Side-chain substitutions in a minibinder for Ycf54

The starting design is a helical minibinder of 69 residues, modelled with its first two helices and its N-terminal loop against Ycf54 from brown algae (Phaeophyceae). Every structure and outcome here is computed, and none has been confirmed by experiment.

Target sequence: MKIKKSVTTTYYFILASDKFLLKDEPLEEVLRERVQHYQRVEKSIDFWLVQSPQFYTSDEFSYLRINLPNISECTAIISTEKSFITWLKLRFNNVAVGHFLAPTNEIPNPLGSY

Starting binder: NFDKEYTLEDWVEKLEELKEFVEENDDPEENKEMVRYVLKNFKKYFKDDPEGEIILEIYLKKFKKVLSQ

Predicted starting complex, target first:
């Protein structure tokens, strides 16, 4: 008998204010170039821009909410490729970086947005 | 945290993370570009800081191969 169960995997992220990520930095151009590269090498997209990310409400990130408490004012770049998130972290100084397991009871949708 | 000014210790941690990244990343041009970017910003933050200048020299030596490829 096959038991249906969602596969849990590690998601890595950077997170910052909407102002920083969407207005002050050339993030859109960087992500567009990355998408175009993936298309050329026929690789499936493994990163996503998520505004107001649902994972951010998890208790494990309460320490981040001290300085950026309003979920509606933040954006994350989420990926299953740790190296890409590390690359973003190295490029940007004022971003939070982390990872989480999903799907879980606390984070049922890794790419959910409010 | 998101608006904090990076300390010298924060930058050394970043420089060590960069070293690990380039050791594992298989794209020489991407590695070179990232090393240049990070070191340029480090130099900007710590110009005229003797401790920062010593640390910059150390990491320039560590990244010599990457920068020369």
């Amino acid at each position: 008998m096959k038991i249906k169960k969602s596969v849990t995997t590690t998601y890595y992220f950077i997170l910052a204010s909407d102002k920083f990520l969407l207005k002050d930095e050339p993030l859109e151009e960087v992500l567009r170039e990355r998408v175009q590269h993936y298309q050329r090498v026929e690789k499936s997209i493994d990163f996503w821009l998520v505004q107001s990310p649902q994972f951010y409400t998890s208790d494990e990130f309460s320490y981040l909410r001290i300085n950026l408490p309003n979920i509606s004012e933040c954006t994350a770049i989420i990926s299953t490729e740790k190296s890409f998130i590390t690359w973003l972290k190295l490029r940007f100084n004022n971003v939070a970086v982390g990872h989480f397991l999903a799907p879980t009871n606390e984070i049922p949708n890794p790419l959910g947005s409010y | 945290n998101f608006d904090k000014e990076y300390t010298l210790e924060d930058w050394v941690e970043k420089l060590e993370e960069l070293k690990e990244f380039v050791e594992e990343n298989d794209d020489p041009e991407e590695n070179k570009e990232m090393v240049r970017y990070v070191l340029k910003n480090f130099k900007k933050y710590f110009k005229d800081d003797p401790e920062g200048e010593i640390i910059l020299e150390i990491y320039l030596k560590k990244f010599k191969k990457v920068l020369s490829q």

On the binder's first helix, Lys14, Leu18 and Phe21 lie against target Leu90, and Glu17 forms a salt bridge with target Lys89. On the second, Glu30, Met34 and Tyr37 meet target Arg34, Trp87, Leu90 and Arg91. In the N-terminal loop, Phe2 rests on a mostly nonpolar target patch around Leu15, Leu68 and Ala96. Substitutions always refer to the binder, and each variant is compared with the baseline, the best design so far.

In the Phe2→Gly, Tyr37→Leu variant, predicted recognition of the target is poorer. Glycine gives up all of the ring's contacts, leaving a backbone hydrogen bond with target Asn94. On the second helix, Leu37 still touches target Arg91 but cannot make tyrosine's hydrogen bond to its backbone. Either loss could matter.

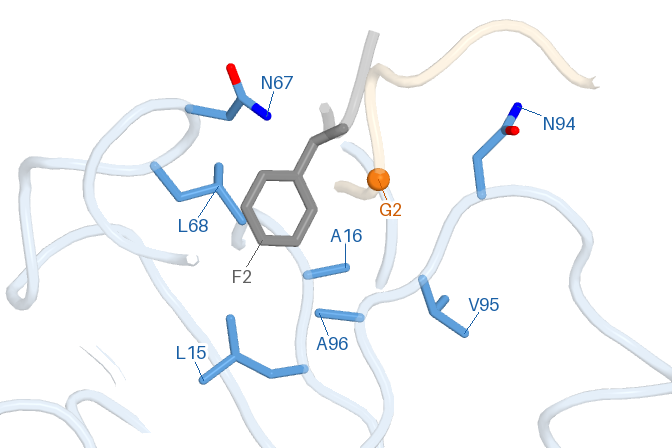
Phe2→Gly near target Leu15, Leu68 and Asn94, with the old side chain gray, the new one orange and target residues blue. Throughout, dashed lines are the polar contacts of just the one model drawn; the text goes by what most predictions agree on, which may be fewer bonds.

Assuming the binder acquires Phe2→Leu, Met34→Phe and Tyr37→Lys, the complex is expected to be far less stable. The model finds no reliable placement, so the new contacts are unknown. A rigid ring at 34 may crowd target Trp87 and Leu90, and Lys37 may repel target Arg91.

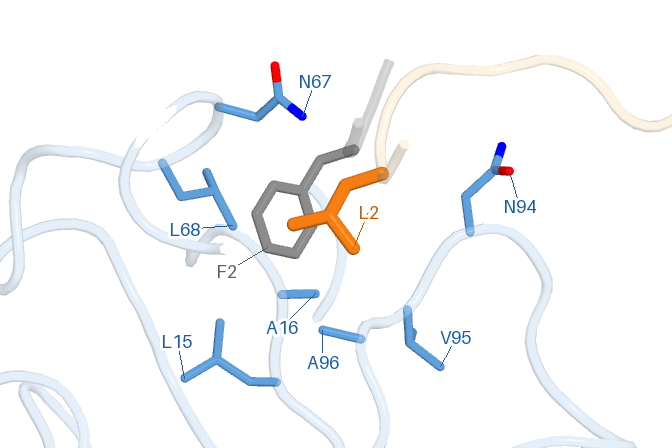
Phe2→Leu with target Leu15, Asn67, Leu68 and Ala96.

The short version for Phe2→Leu, Met34→Val and Tyr37→Gln: likely no change in predicted binding. Leu2 keeps target Leu68 and Ala96, Val34 keeps target Trp87 and Leu90, and Gln37 lies along target Arg91. Smaller, uncharged residues are thus tolerated together, which casts suspicion on Phe34 or Lys37 in the previous variant. The starting design remains the baseline.

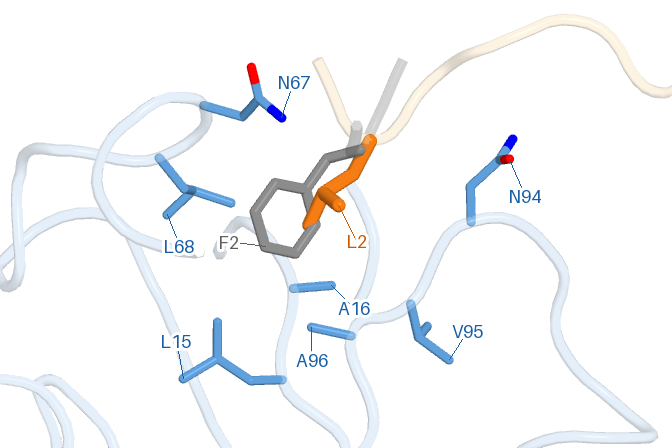
Phe2→Leu beside target Leu68, Val95 and Ala96.

With Trp11→Phe and Phe21→Leu, modelled recognition is poorer. Both sit on the first helix. Trp11 only grazed target Asn93, and Phe11 has no lasting contact. Leu21 touches target Ser83 and Trp87 but loses Thr86 and Leu90, and binder Glu30 also leaves Trp87. Thinner coverage of the target helix is a plausible cause, though Trp11 may also support the binder's fold.

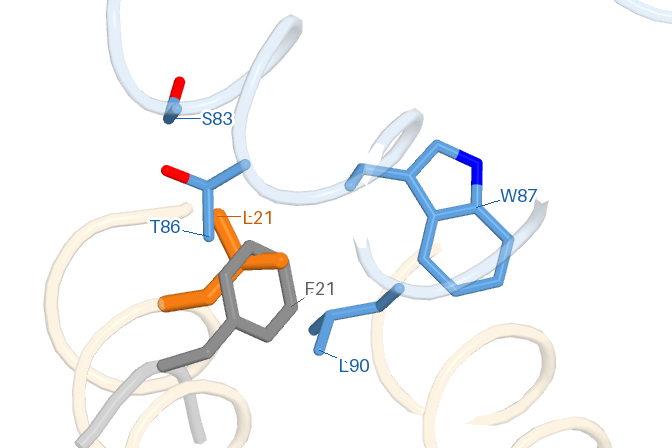
Phe21→Leu with target Ser83, Thr86, Trp87 and Leu90.

If the binder takes on Asp3→Asn and Asn41→Gln, the complex is predicted to be more stable, and this becomes the baseline. Neither original residue held a steady contact. Asn3, in the loop, now brushes target Asn94, while Gln41, on the second helix, stays clear. Binder Phe21 gains target Ser83 and binder Lys14 loses a hydrogen bond to the backbone of target Lys89. These small shifts do not explain the gain.

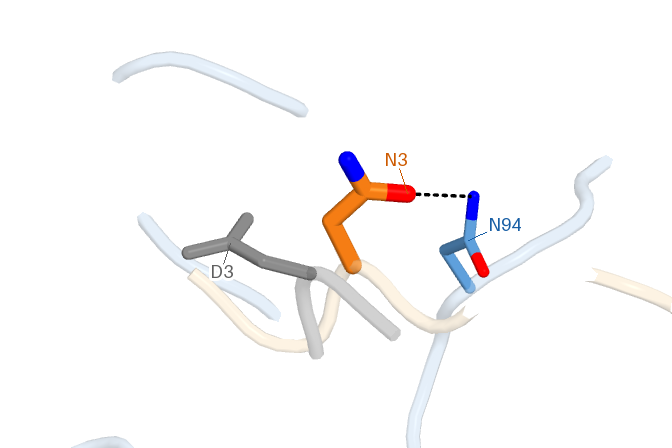
Asp3→Asn beside target Asn94.

For Phe2→Tyr, Glu30→Ser and Met34→Gly, the forecast is much worse binding, with no dependable model of the complex. Serine cannot keep Glu30's salt bridge to target Arg34. Glycine removes the side chain covering target Trp87, Leu90 and Arg91, and tends to weaken helices. Tyrosine brings a hydroxyl to a largely nonpolar patch. Any of these could contribute.

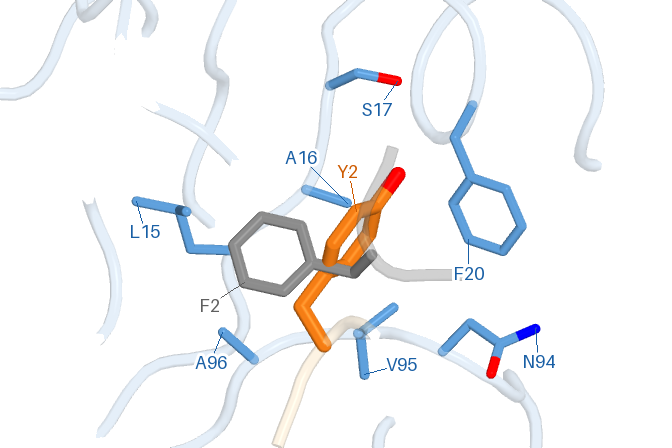
Phe2→Tyr near target Leu15, Ala16, Phe20 and Ala96.

In the Trp11→Ser, Glu30→Lys variant, computed recognition is far poorer. Again no arrangement is trustworthy. Lys30 puts a positive charge where glutamate paired with target Arg34, so repulsion is possible. Since Trp11 hardly touches the target, any harm from serine there would more likely come through the binder's own structure.

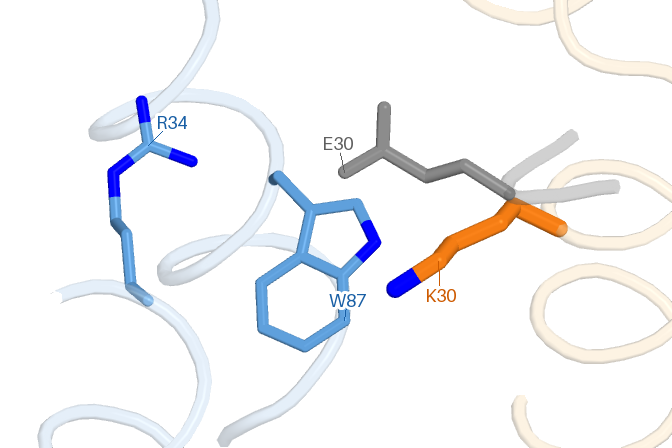
Glu30→Lys with target Arg34 and Trp87.

Given Lys4→His, the complex should be about as stable as before in the model. Both side chains only skim target Asn94 from the loop, so lysine's charge seems to add little here. The baseline stands.

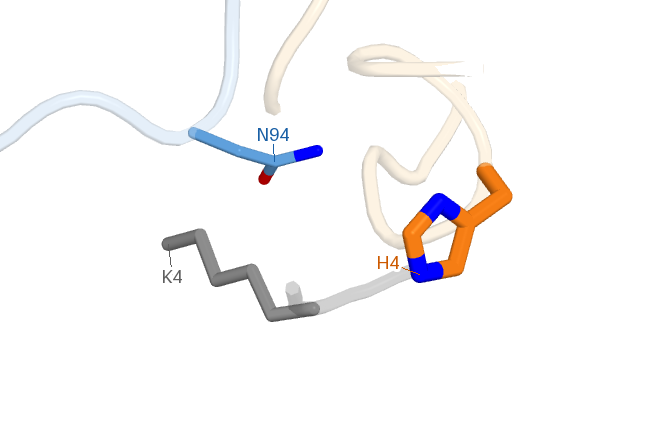
Lys4→His near target Asn94, with the old binder laid onto the new pose.

The prediction for Tyr6→Phe and Tyr37→Glu: likely much worse binding. In the loop, Phe6 keeps target Asn93 and adds Asn94. Glutamate might seem a natural partner for target Arg91, yet it scarcely reaches it, and tyrosine's packing and hydrogen bonds disappear. Binder Phe2 also slips off target Leu15 and Ala16. Position 37 is the likelier cause, suggesting that opposite charge cannot replace close contact.

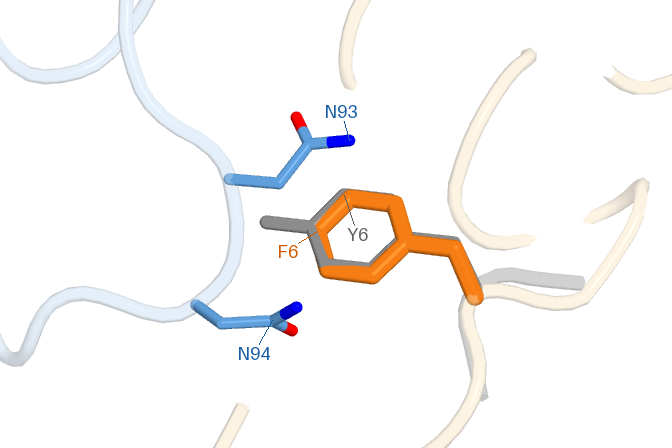
Tyr6→Phe with target Asn93 and Asn94.

In the Asn1→Gln, Glu29→Lys, Lys61→Glu variant, predicted recognition is better, and it becomes the baseline. Asn1 only brushed target Asn67, whereas the longer Gln1 rests against target Leu64 and Ala96. Positions 29 and 61, on the second and third helices, have no steady target contact before or after. The new terminal contact may help, but so may the redistributed charge.

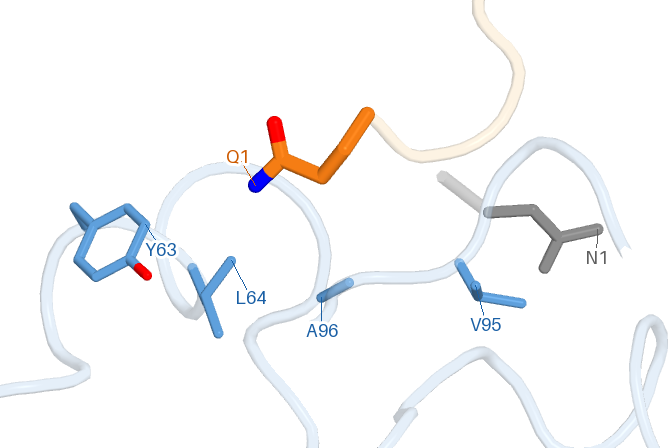
Asn1→Gln near target Tyr63, Leu64 and Ala96, with the old binder laid onto the new pose.

Assuming the binder acquires Met34→Leu alone, the modelled complex is more stable, and leucine is carried forward. It touches the same target residues as methionine, Trp87, Leu90 and Arg91, so new partners do not account for the gain. Leucine is less flexible and favors helices, and may fill this hydrophobic site more snugly.

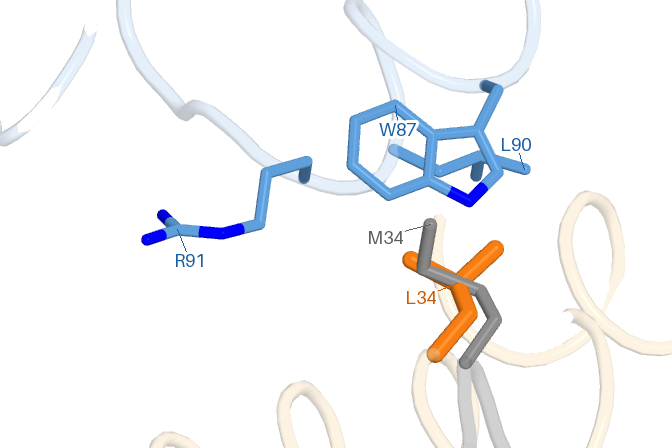
Met34→Leu against target Trp87, Leu90 and Arg91.

In short, Leu18→Phe, Leu34→Phe and Tyr37→Phe are predicted to make binding much worse. No convincing complex emerges. Both leucines lay against target Leu90, where two added rings may not fit, and Phe37 lacks the hydroxyl for hydrogen bonding to target Arg91. Both variants with Phe34 fare badly, though neither isolates it.

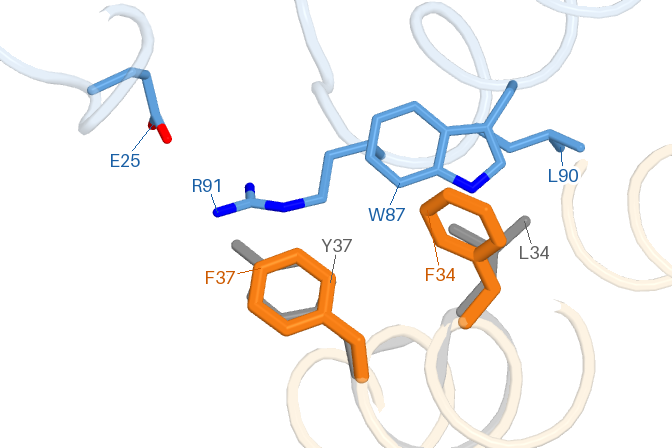
Leu34→Phe and Tyr37→Phe near target Trp87, Leu90 and Arg91, with the variant laid onto the earlier design's pose.

With Glu5→Met, Lys19→Leu and Tyr37→His, predicted recognition is intact, and the baseline is unchanged. His37 lies along target Arg91 and hydrogen bonds to its side chain and backbone, so another polar ring can apparently do tyrosine's job. In the loop, Met5 picks up target Asn93 as binder Tyr6 lets go. Position 19, on the first helix, remains out of contact.

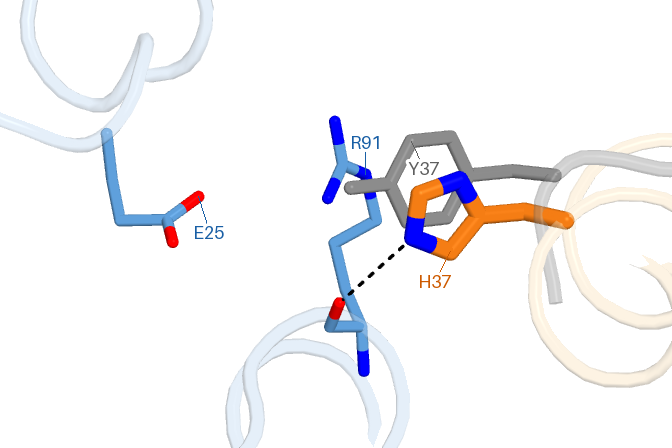
Tyr37→His with target Glu25 and Arg91.

Should the binder acquire Phe2→Trp and Glu5→Met, the complex is expected to be about as stable as before. Trp2 keeps target Asn67 but trades Leu15, Ala16, Leu64, Leu68 and Ala96 for Asn94 and Val95. Met5 again takes over target Asn93 from binder Tyr6. The larger ring seems to find a different seat without an overall advantage, so neither substitution is kept.

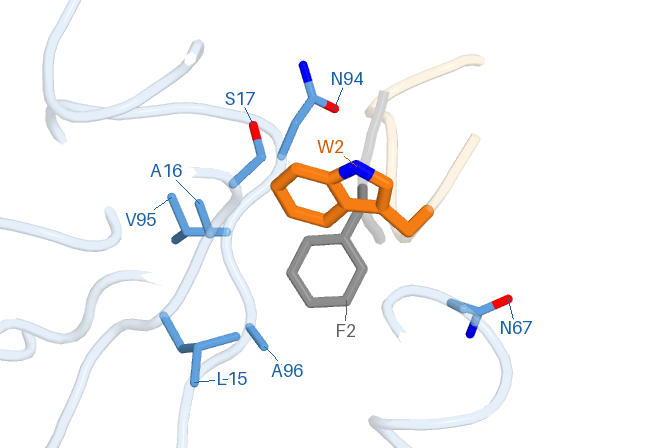
Phe2→Trp among target Leu15, Asn67, Asn94 and Val95.

The short version for Glu5→Met alone: likely no change in computed binding. Here methionine, like glutamate, makes no lasting target contact. Its earlier contact with target Asn93 evidently depends on context, and the baseline keeps Glu5.

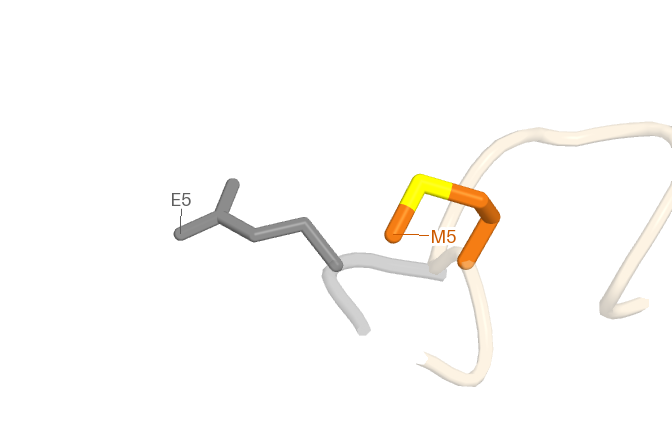
Glu5→Met, with no target residue close enough to be drawn.

In the Lys14→His, Glu17→Asp, Val38→Lys variant, modelled recognition is far poorer. His14 keeps the hydrogen bond to the backbone of target Leu90 but loses the one to target Asn93. The shorter Asp17 retains the salt bridge to target Lys89 while losing its packing against Lys89 and Leu90. On the second helix, Val38 only grazed target Leu90, but Lys38 hydrogen bonds to that residue's backbone and to Asn93. The polar links are largely replaced, so the cost may lie in lost packing or in burying a charge at 38.

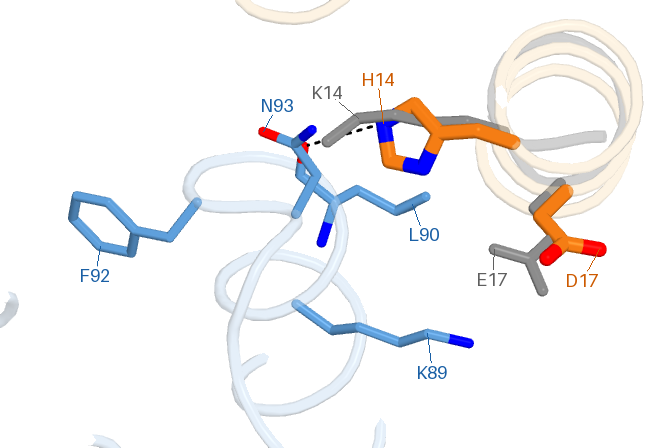
Lys14→His and Glu17→Asp with target Lys89, Leu90 and Asn93.

If the binder takes on Lys14→Val, Leu18→Val and Tyr37→Asp, the predicted complex is far less stable and has no well-defined geometry. Valine cannot make Lys14's hydrogen bonds, and both valines offer less reach toward target Leu90 and suit a helix less well. Aspartate, like glutamate earlier, may be a poor replacement for the ring against target Arg91.

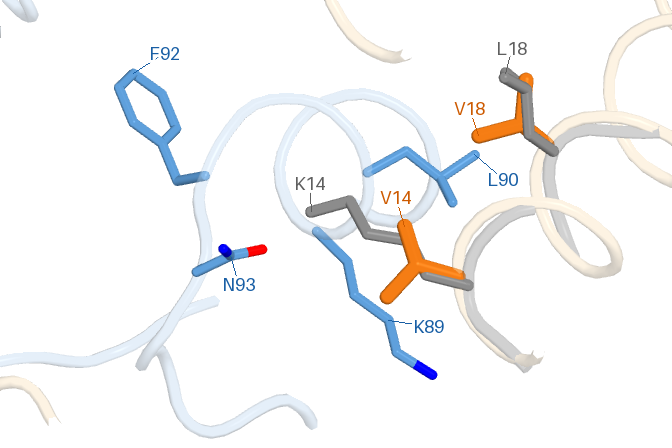
Lys14→Val and Leu18→Val near target Lys89, Leu90 and Asn93, with the variant laid onto the earlier design's pose.

For Phe2→Arg, the prediction comes down to worse binding. Phenylalanine touched target Leu15, Ala16, Leu64, Asn67, Leu68 and Ala96, while arginine settles on none of them, and binder Tyr6 also loses target Asn93. A charged group probably prefers water to this mostly nonpolar surface.

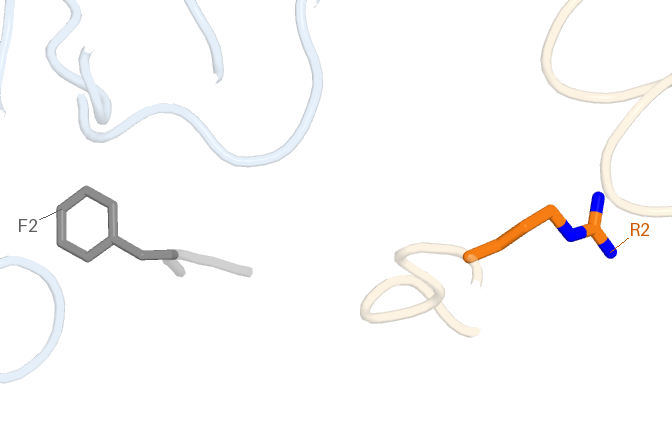
Phe2→Arg, with the old binder laid onto the new pose and no target residue close enough to be drawn.

The best design overall carries Asn1→Gln, Asp3→Asn, Glu29→Lys, Met34→Leu, Asn41→Gln and Lys61→Glu. Its predicted binding is far better than that of the starting design, and its interface is modelled with confidence.

Final binder: QFNKEYTLEDWVEKLEELKEFVEENDDPKENKELVRYVLKQFKKYFKDDPEGEIILEIYLEKFKKVLSQ

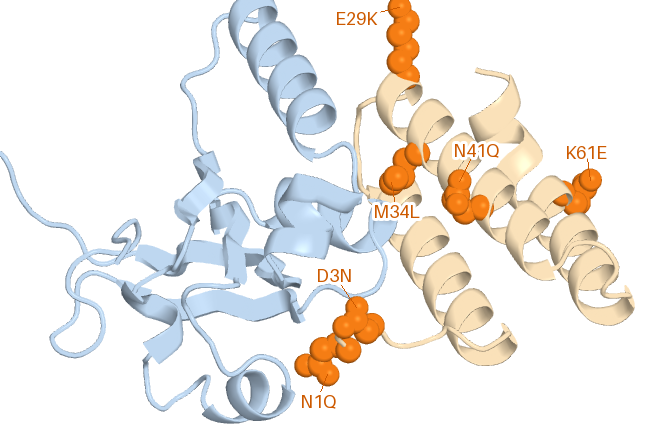
The final complex, with the target pale blue, the binder pale orange and side chains that differ from the start as orange spheres.

The predictions favor a binder that covers target Trp87, Leu90 and Arg91 with well-fitted hydrophobic side chains: Leu18, Phe21 and Leu34, the last being the only improvement isolated by a single substitution. Variants with phenylalanine or glycine at 34 fare badly, always alongside other changes. Position 37 suits an uncharged polar residue lying along target Arg91, with tyrosine retained and histidine or glutamine tolerated. Every variant with a charge there does much worse.

At the second patch, around target Leu15, Leu68 and Ala96, the models favor a hydrophobic residue at binder position 2, with Gln1 alongside. Phenylalanine serves, leucine and tryptophan are tolerated in combination, and arginine should be avoided. Around the edges, the favored design keeps the long side chains of Lys14, for target Leu90 and Asn93, and Glu17, for target Lys89, with Glu30 against target Trp87. Shortening these, placing lysine at 30 or 38, or shrinking Trp11 all accompany weaker predicted binding, although their separate effects remain unresolved.